# Side-chain swaps in a nanobody against shikimate kinase

The target was shikimate kinase from Bacillota: MKNIVLIGIMGCGKTTIAKLLADKLQRPVIDTDEYIVEKYQQTIQEMFEVSEEYFRNKETEACKDIARLDGHIVSTGGGVVLNSLNIDYLKQNGIIIYIDRPIDNILIDVETSTRPLLKEGPQKLFDLKKQRHQLYLDACDAHLINNDTIENIIDKIMELIKK

The starting nanobody, numbered sequentially along its chain, was: AVQLQASGGGFVQPGGSLRLSCAASGFTFRNADMGWFRQAPGKEREFVSYISIGTGSTYYADSVKGRFTISRDNSKNTVYLQMNSLRAEDTATYYCAKDTGYYGSDGGDPIYYWGQGTQVTVSS

Computed backbone of the complex, before any changes:
């Protein structure tokens, strides 16, 4: 049974969608960053204090480990797409879904959320999407727009994986 | 190792100007997104300005728009912050930062490498 792997920029809804989808399908959920922290018993900040390459190597090992799982819903860090080897591993036993949320919708949630806002302001999100949008498109098996209710995007994913 | 050396701070009267420099080493400078942050005593560190290599864009906190200009010189591995029309509320330690591009799965605090700060004091 293939994993369902969610990719996208911050605020696209990956974690929330993953949890709801896992509950609906009765499948386990895994987050790549949480997996890394638990496996190596270090915070992400501590890993970057060693070096950026140190964290990125751990991120690649996590993708390799997760590729061996079956039937999991996988929420990824937004930077997983930066190394194509990560995507190669995740595709071995997974369907990669790019959750594309319009930046304006993300910004509305930031104003009403307790989650940390990018302190650099809204332009950072536009720049991140411009930098990474094509990488997500190249990586994904399916590209879904998340511009409506949470129920709408769940329904789109359920239709995609129907069989 | 990433090293960021900020300089150019000092005392200035309100309405004055300063130019900060940040000499960088330990990474490929021309590929890096860079920023400036500042921290006043008893306050949290806050965003000032950012220069994106991917888009070529510069952007600024609302409090400094129109007064501050970020720029970069790839031949000198240096980021600059030109600060004009300085005000008392601009008094802070200013930090140069390199963006790692990391953020959590559903958003979260970005991770930067930080330089040592340079003090800017605006006083009449």
């Amino acid at each position: 049974m293939k994993n369902i792997v969610l990719i996208g920029i911050m605020g696209c809804g990956k974690t929330t969608i993953a949890k709801l989808l896992a509950d609906k399908l009765q499948r386990p959920v895994i987050d790549t960053d949480e997996y890394i922290v638990e496996k190596y018993q270090q915070t992400i900040q501590e890993m970057f204090e060693v070096s950026e390459e140190y964290f990125r190597n751990k991120e690649t090992e996590a993708c390799k480990d997760i590729a061996r799982l079956d039937g999991h819903i996988v929420s990824t860090g937004g930077g997983v797409v930066l190394n194509s080897l990560n995507i190669d591993y995740l595709k071995q036993n997974g369907i990669i879904i790019y959750i594309d949320r319009p930046i304006d919708n993300i910004l509305i949630d930031v104003e009403t959320s307790t989650r940390p806002l990018l302190k650099e302001g809204p332009q950072k999100l536009f720049d991140l999407k411009k930098q990474r949008h094509q990488l997500y498109l190249d990586a994904c098996d399916a590209h879904l727009i998340n511009n409506d209710t949470i129920e709408n995007i769940i329904d789109k994913i359920m239709e995609l994986i129907k069989k | 190792a990433v090293q960021l050396q900020a300089s150019g701070g000092g005392f200035v009267q309100p309405g004055g100007s300063l130019r900060l420099s940040c000499a960088a080493s330990g990474f490929t400078f021309r590929n890096a997104d860079m920023g400036w942050f500042r921290q006043a005593p008893g306050k949290e560190r806050e965003f000032v300005s950012y220069i994106s290599i991917g888009t070529g864009s510069t952007y600024y906190a609302d409090s400094v728009k129109g007064r501050f200009t970020i720029s970069r010189d790839n031949s000198k591995n240096t980021v600059y912050l030109q600060m004009n029309s300085l005000r008392a509320e601009d008094t802070a330690t200013y930090y140069c930062a390199k963006d790692t591009g990391y953020y959590g799965s559903d958003g979260g605090d970005p991770i930067y490498y930080w330089g040592q700060g340079t003090q800017v004091t605006v006083s009449s």

Every structure and binding outcome here was computed, and none was measured.

## 1. Position 100

Swapping binder threonine 100 to asparagine gave a design predicted to bind far less tightly than the starting nanobody, which remained the reference. Thr100 had rested against target Phe48. The variant could not be placed reliably, but a more polar amide may suit that aromatic ring poorly.

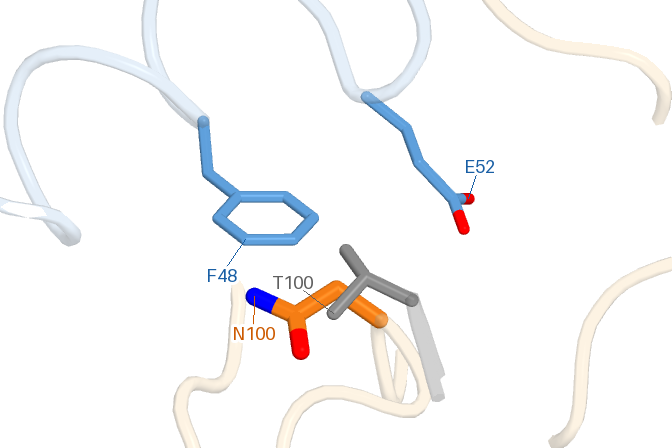
Threonine 100 to asparagine near target Phe48 and Glu52, with the old side chain gray, the new one orange and target residues blue. Throughout, dashed lines are the polar contacts of just the one model drawn; the text counts only contacts that most of the models share.

## 2. Positions 50, 57 and 103

With tyrosine 50 to glutamate, serine 57 to histidine and tyrosine 103 to phenylalanine, the binder was expected to bind more weakly. Tyr50 had hydrogen-bonded to target Lys124, Ser57 had grazed target Asp127, and Tyr103 had covered target Met10 and Leu128. No dependable pose emerged, and the swaps' effects could not be separated.

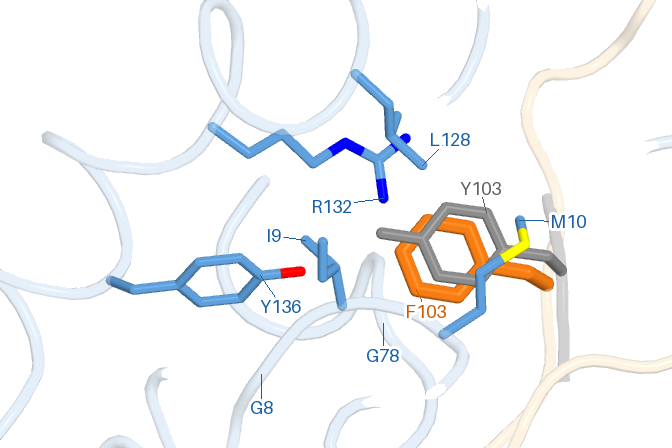
Tyrosine 103 to phenylalanine among target Met10, Leu128 and Arg132.

## 3. Position 59

For this binder, tyrosine 59 to glutamine was predicted to hinder binding. The ring had lain against target Gln123. A flexible amide may have replaced that broad surface poorly, although its placement was uncertain.

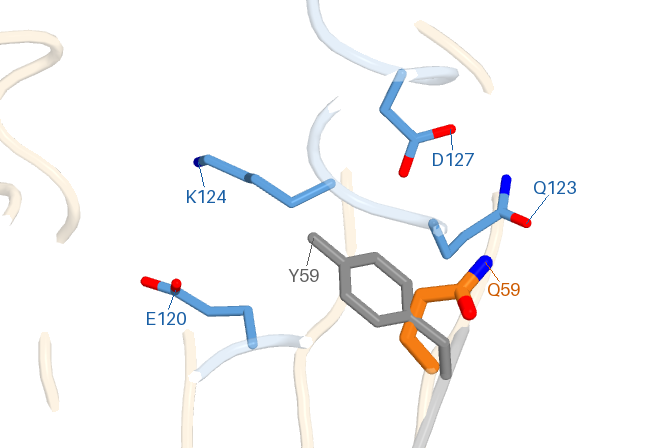
Tyrosine 59 to glutamine, overlaid on the reference pose near target Glu120 and Gln123.

## 4. Positions 33, 52 and 105

The binder carrying aspartate 33 to phenylalanine, serine 52 to alanine and serine 105 to aspartate was predicted to bind more tightly, and became the reference. Positions 33 and 52 gave up hydrogen bonds to target Gln131. Instead, Phe33 packed against target Lys124 and Asp127, and Ala52 against the latter. Position 105 traded bonds with target Lys14, Asp31, Thr76 and Gly77 for bonds with target Gly11 and Thr15.

Binder Tyr50 and Ser57 also gained hydrogen bonds to target Asp127, while Thr55 lost its own. Better packing along this helix plausibly helped, but no swap was isolated.

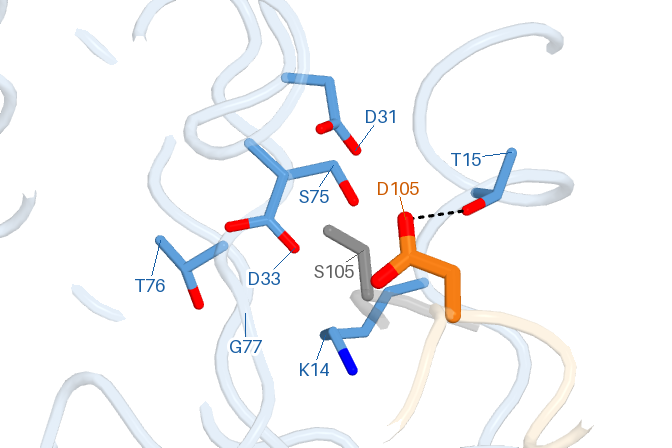
Serine 105 to aspartate near target Lys14, Thr15 and Asp31.

## 5. Position 31

Changing binder asparagine 31 to tyrosine was expected to weaken binding greatly. Asn31 had no steady partner and the variant no trustworthy pose, so contacts did not explain the result.

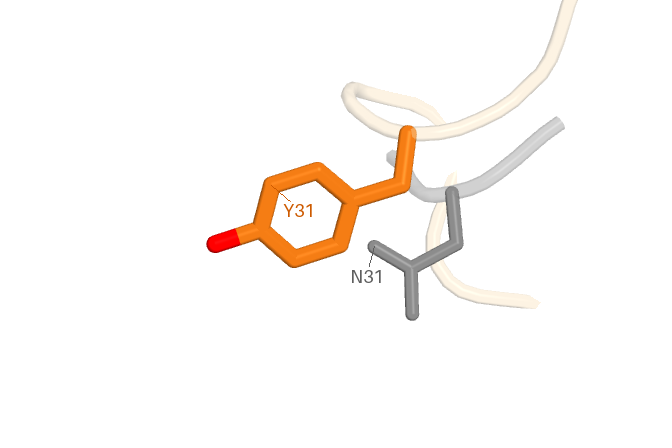
Asparagine 31 to tyrosine, with no target residue close enough to draw.

## 6. Positions 103, 105 and 113

Together, tyrosine 103 to aspartate, aspartate 105 to phenylalanine and tyrosine 113 to arginine severely hindered predicted binding. Binder Tyr103 had packed against target Met10, Leu117 and Leu128, Tyr113 against target Phe48, and Asp105 had bonded to target Thr15. The new geometry was unresolved, but charges probably suited those nonpolar patches poorly.

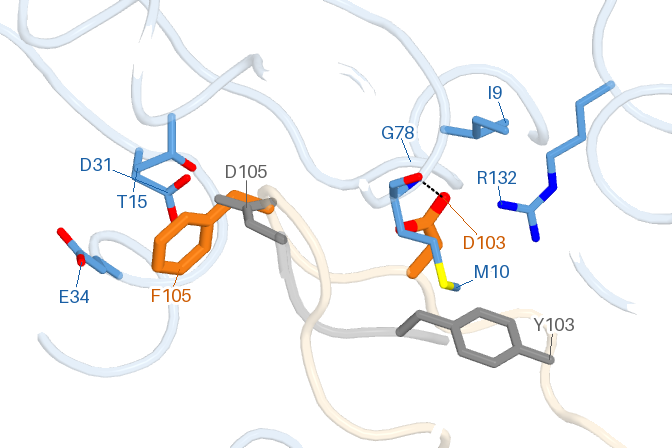
Tyrosine 103 to aspartate and aspartate 105 to phenylalanine near target Met10, Thr15 and Asp31.

## 7. Positions 33, 100 and 111

The design with phenylalanine 33 to histidine, threonine 100 to lysine and isoleucine 111 to lysine was predicted to bind far less tightly. Binder Phe33 had leaned on target Lys124 and Asp127, while Thr100 and Ile111 had shared target Phe48. Burying lysines there would probably be costly, though no reliable pose confirmed this.

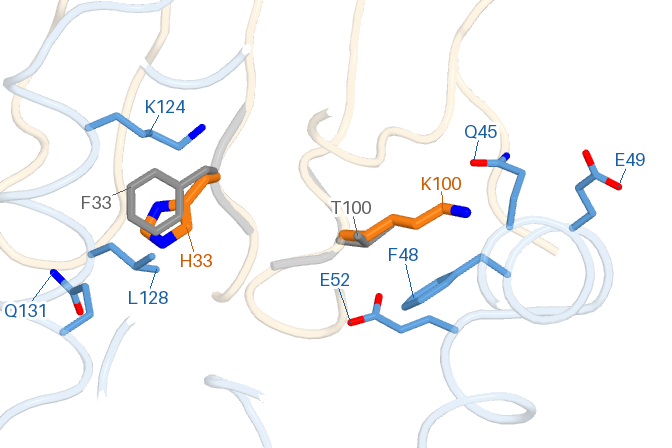
Phenylalanine 33 to histidine and threonine 100 to lysine, overlaid on the reference pose near target Phe48 and Lys124.

## 8. Positions 33, 50 and 113

After phenylalanine 33 to leucine, tyrosine 50 to arginine and tyrosine 113 to glutamate, much weaker binding was expected. The binder lost two rings beside target Lys124 and another on target Phe48. Lost aromatic packing and tyrosine hydrogen bonds were plausible causes, but the new contacts remained unknown.

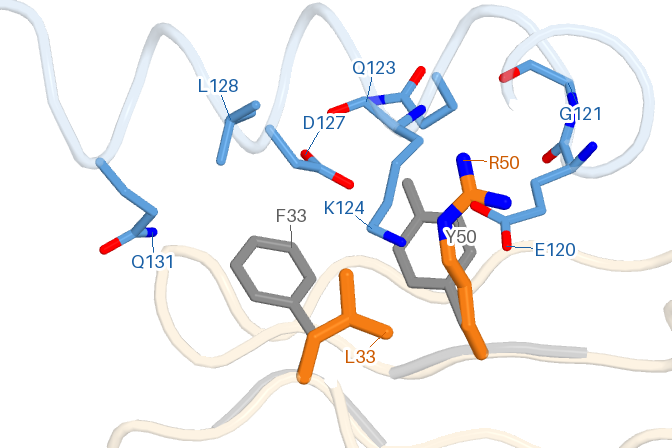
Tyrosine 50 to arginine and phenylalanine 33 to leucine, overlaid on the reference pose near target Lys124 and Asp127.

## 9. Positions 59, 102 and 108

Combining tyrosine 59 to serine, tyrosine 102 to asparagine and glycine 108 to aspartate hindered modelled binding. The binder shifted, with Ser59 bonding to the backbone of target Glu120 and Asp108 only brushing target Leu117. Asn102 retained packing against target Phe48 and Phe55 and bonded to target Arg56, but lost target Asp33 and Ile44. The new bonds apparently did not repay the losses.

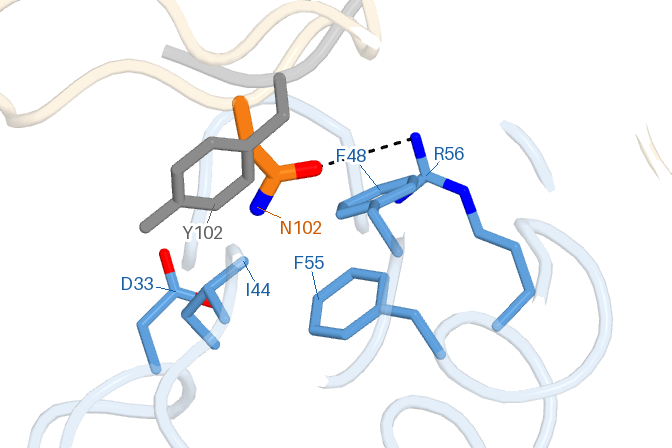
Tyrosine 102 to asparagine among target Asp33, Ile44, Phe48, Phe55 and Arg56.

## 10. Positions 59, 99 and 108

The variant with tyrosine 59 to leucine, aspartate 99 to isoleucine and glycine 108 to histidine was predicted to bind far less tightly. It had no convincing placement. Isoleucine could not preserve the salt bridge from binder Asp99 to target Lys124, and removing the ring beside target Glu120 and Gly121 may have added to the cost.

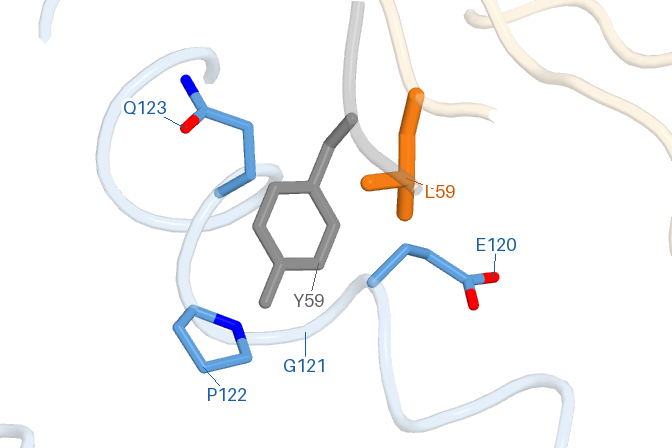
Tyrosine 59 to leucine beside target Glu120 through Gln123.

## 11. Positions 53, 57 and 102

With isoleucine 53 to glutamate, serine 57 to glycine and tyrosine 102 to leucine, the binder was expected to bind much more weakly. Ile53 had touched target Gln131, while Ser57 and Tyr102 had bonded to target Asp127 and Asp33, respectively. Removing both hydroxyls may have mattered, although the resulting arrangement was unclear.

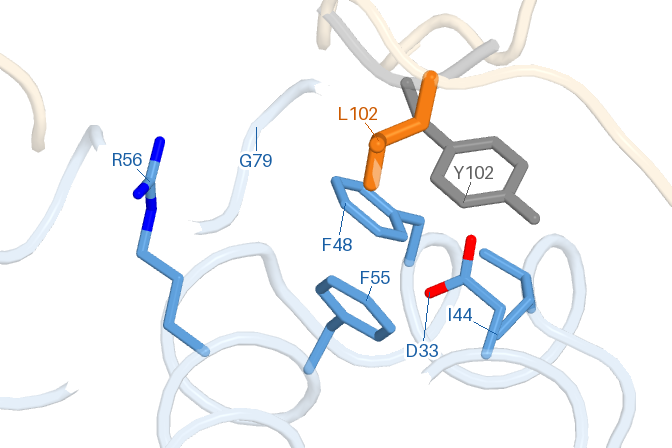
Tyrosine 102 to leucine among target Asp33, Ile44, Phe48 and Phe55.

## 12. Positions 59, 100 and 108

Swapping tyrosine 59 to serine, threonine 100 to leucine and glycine 108 to glutamine strongly hindered predicted binding. No clear pose emerged. The binder again lost its ring beside target Glu120, and leucine, though nonpolar, may have fitted target Phe48 less well than compact threonine.

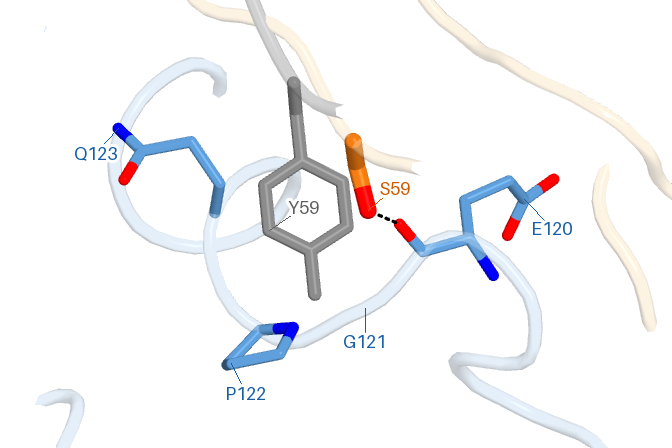
Tyrosine 59 to serine beside target Glu120 through Gln123.

## 13. Positions 100, 104 and 106

The design bearing threonine 100 to arginine, glycine 104 to alanine and aspartate 106 to leucine was computed to bind far less tightly. Binder Gly104 had skimmed target Met10, and Asp106 had made a backbone hydrogen bond to target Arg115. A bulky charge beside target Phe48 was one possible cause, but the complex could not be modelled confidently.

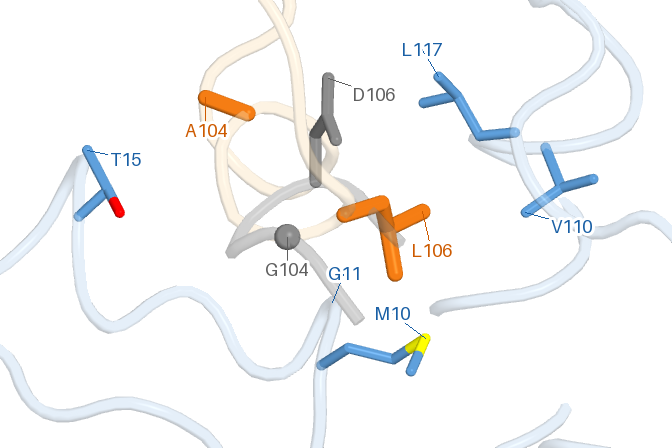
Aspartate 106 to leucine and glycine 104 to alanine near target Met10, Thr15 and Leu117.

## 14. Positions 31, 54 and 105

With asparagine 31 to tyrosine, glycine 54 to aspartate and aspartate 105 to serine, tighter binding was expected, and this design became the reference. Binder Asp54 and the backbone of Tyr31 both gained hydrogen bonds to target Gln131. Restored Ser105 bonded to target Asp31, replacing aspartate's bonds to target Gly11 and Thr15.

Tyr31 alone had fared badly in design 5, so its effect apparently depended on, or was outweighed by, its companions.

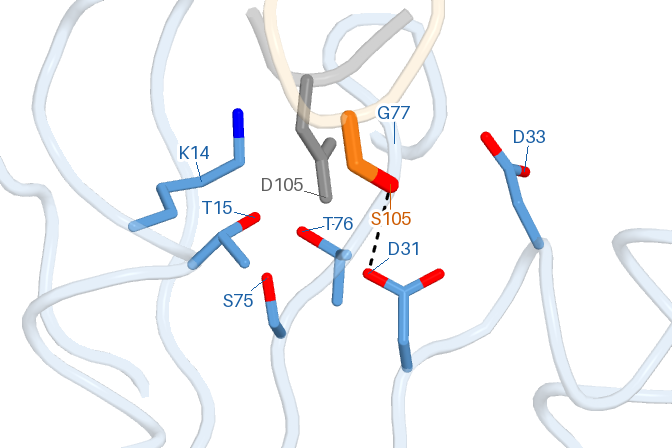
Aspartate 105 to serine near target Lys14, Thr15 and Asp31.

## 15. Positions 30, 32 and 109

For this binder, arginine 30 to lysine, alanine 32 to aspartate and aspartate 109 to arginine greatly hindered predicted binding. Positions 30 and 32 had no stable contacts before or after, while position 109 lost target Pro116. The pose shifted, and binder Ala52 and Ser57 lost their interactions with target Asp127, suggesting effects beyond the swapped sites.

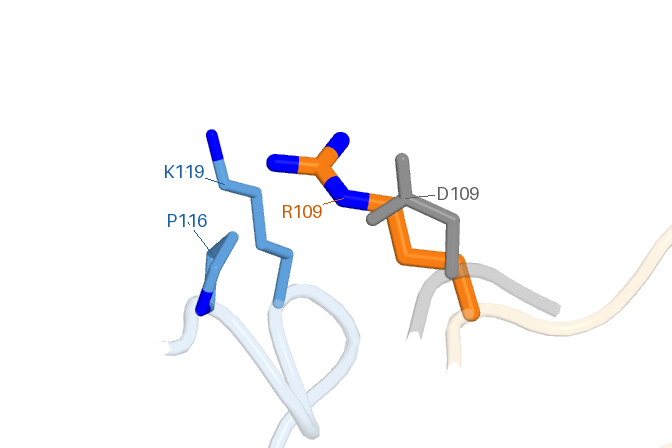
Aspartate 109 to arginine near target Pro116 and Lys119.

## 16. Positions 52, 54 and 109

The variant with alanine 52 to serine, aspartate 54 to glycine and aspartate 109 to glycine was predicted to bind far less tightly. The replaced binder residues had contacted target Asp127, Gln131 and Pro116, respectively. Lost contacts and looser loops were possible reasons, with no secure pose to distinguish them.

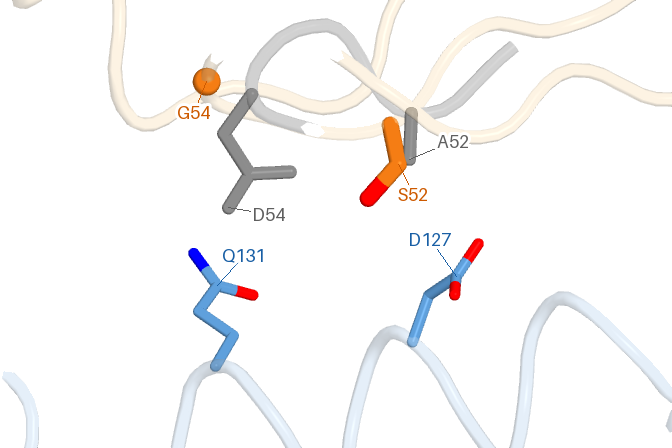
Alanine 52 to serine and aspartate 54 to glycine near target Asp127 and Gln131.

## 17. Position 28

Changing binder threonine 28 to aspartate was expected to tighten binding, and the swap was carried into the reference. Neither residue steadily touched the target, so direct contacts did not explain the gain.

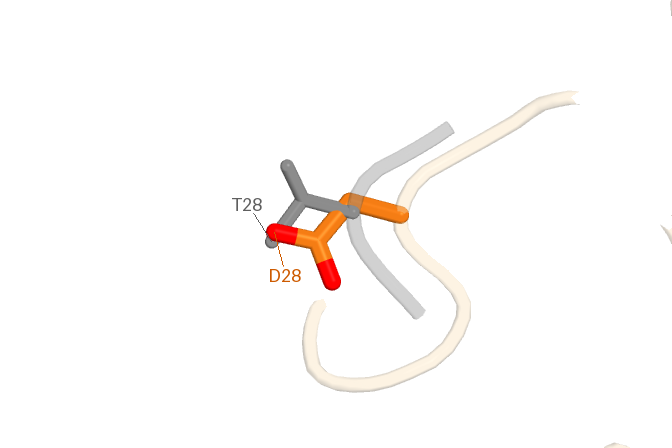
Threonine 28 to aspartate, with no target residue close enough to draw.

## 18. Positions 50, 55 and 105

Together, tyrosine 50 to phenylalanine, threonine 55 to glutamine and serine 105 to alanine sharply hindered predicted binding. Binder positions 50 and 105 lost their hydroxyls and their bonds to target Asp127 and Asp31, respectively. Position 55 left target Lys130, and the bonds from binder Tyr31 and Asp54 to target Gln131 also vanished. This thinner polar network probably contributed.

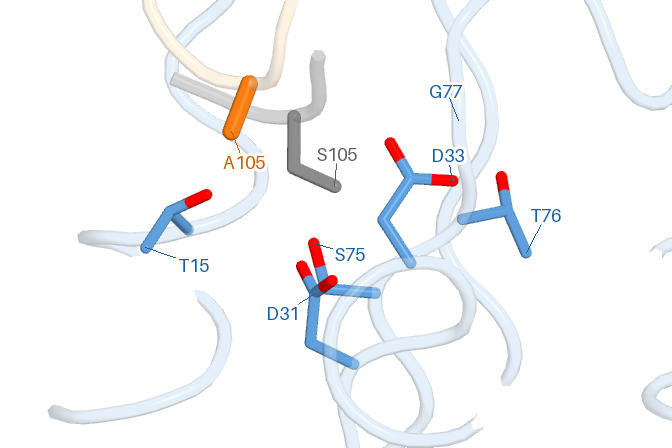
Serine 105 to alanine near target Thr15 and Asp31.

## What the predictions favored

Design 17 was the best overall, predicted to bind far more tightly than the start, with moderate confidence in its interface. It retained threonine 28 to aspartate, asparagine 31 to tyrosine, aspartate 33 to phenylalanine, serine 52 to alanine and glycine 54 to aspartate.

Its sequence was: AVQLQASGGGFVQPGGSLRLSCAASGFDFRYAFMGWFRQAPGKEREFVSYIAIDTGSTYYADSVKGRFTISRDNSKNTVYLQMNSLRAEDTATYYCAKDTGYYGSDGGDPIYYWGQGTQVTVSS

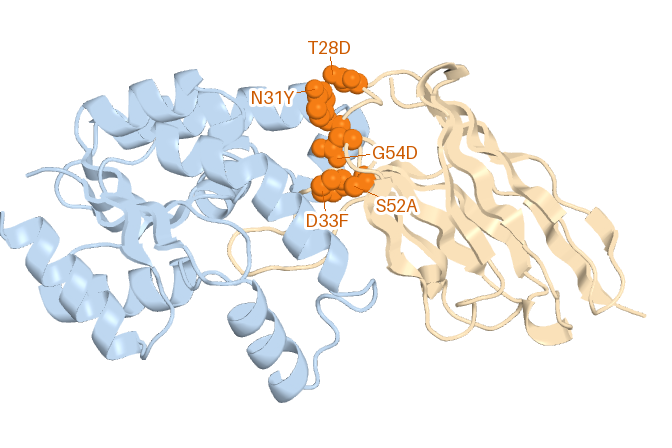
The final complex, with the target pale blue, the binder pale orange and side chains differing from the start as orange spheres.

Along the target helix bearing Lys124, Asp127 and Gln131, the predictions favored packing from binder Phe33 and small Ala52, hydrogen bonds from Tyr50, Ser57 and Asp54, and a salt bridge from Asp99. Binder Tyr59 supplied a broad ring near the helix's start.

Around target Phe48, they favored compact Thr100, nonpolar Ile111 and aromatic Tyr102 and Tyr113 from the binder's CDR3 loop. That loop also placed Tyr103 on target Met10 and the Ser105 hydroxyl by target Asp31. Binder Asp28 was favored without any lasting contact.

The predictions argued against putting charges on nonpolar patches, shrinking interface tyrosines and removing hydroxyls paired with target aspartates. Because most swaps came in groups, these patterns were better supported than any single residue's contribution.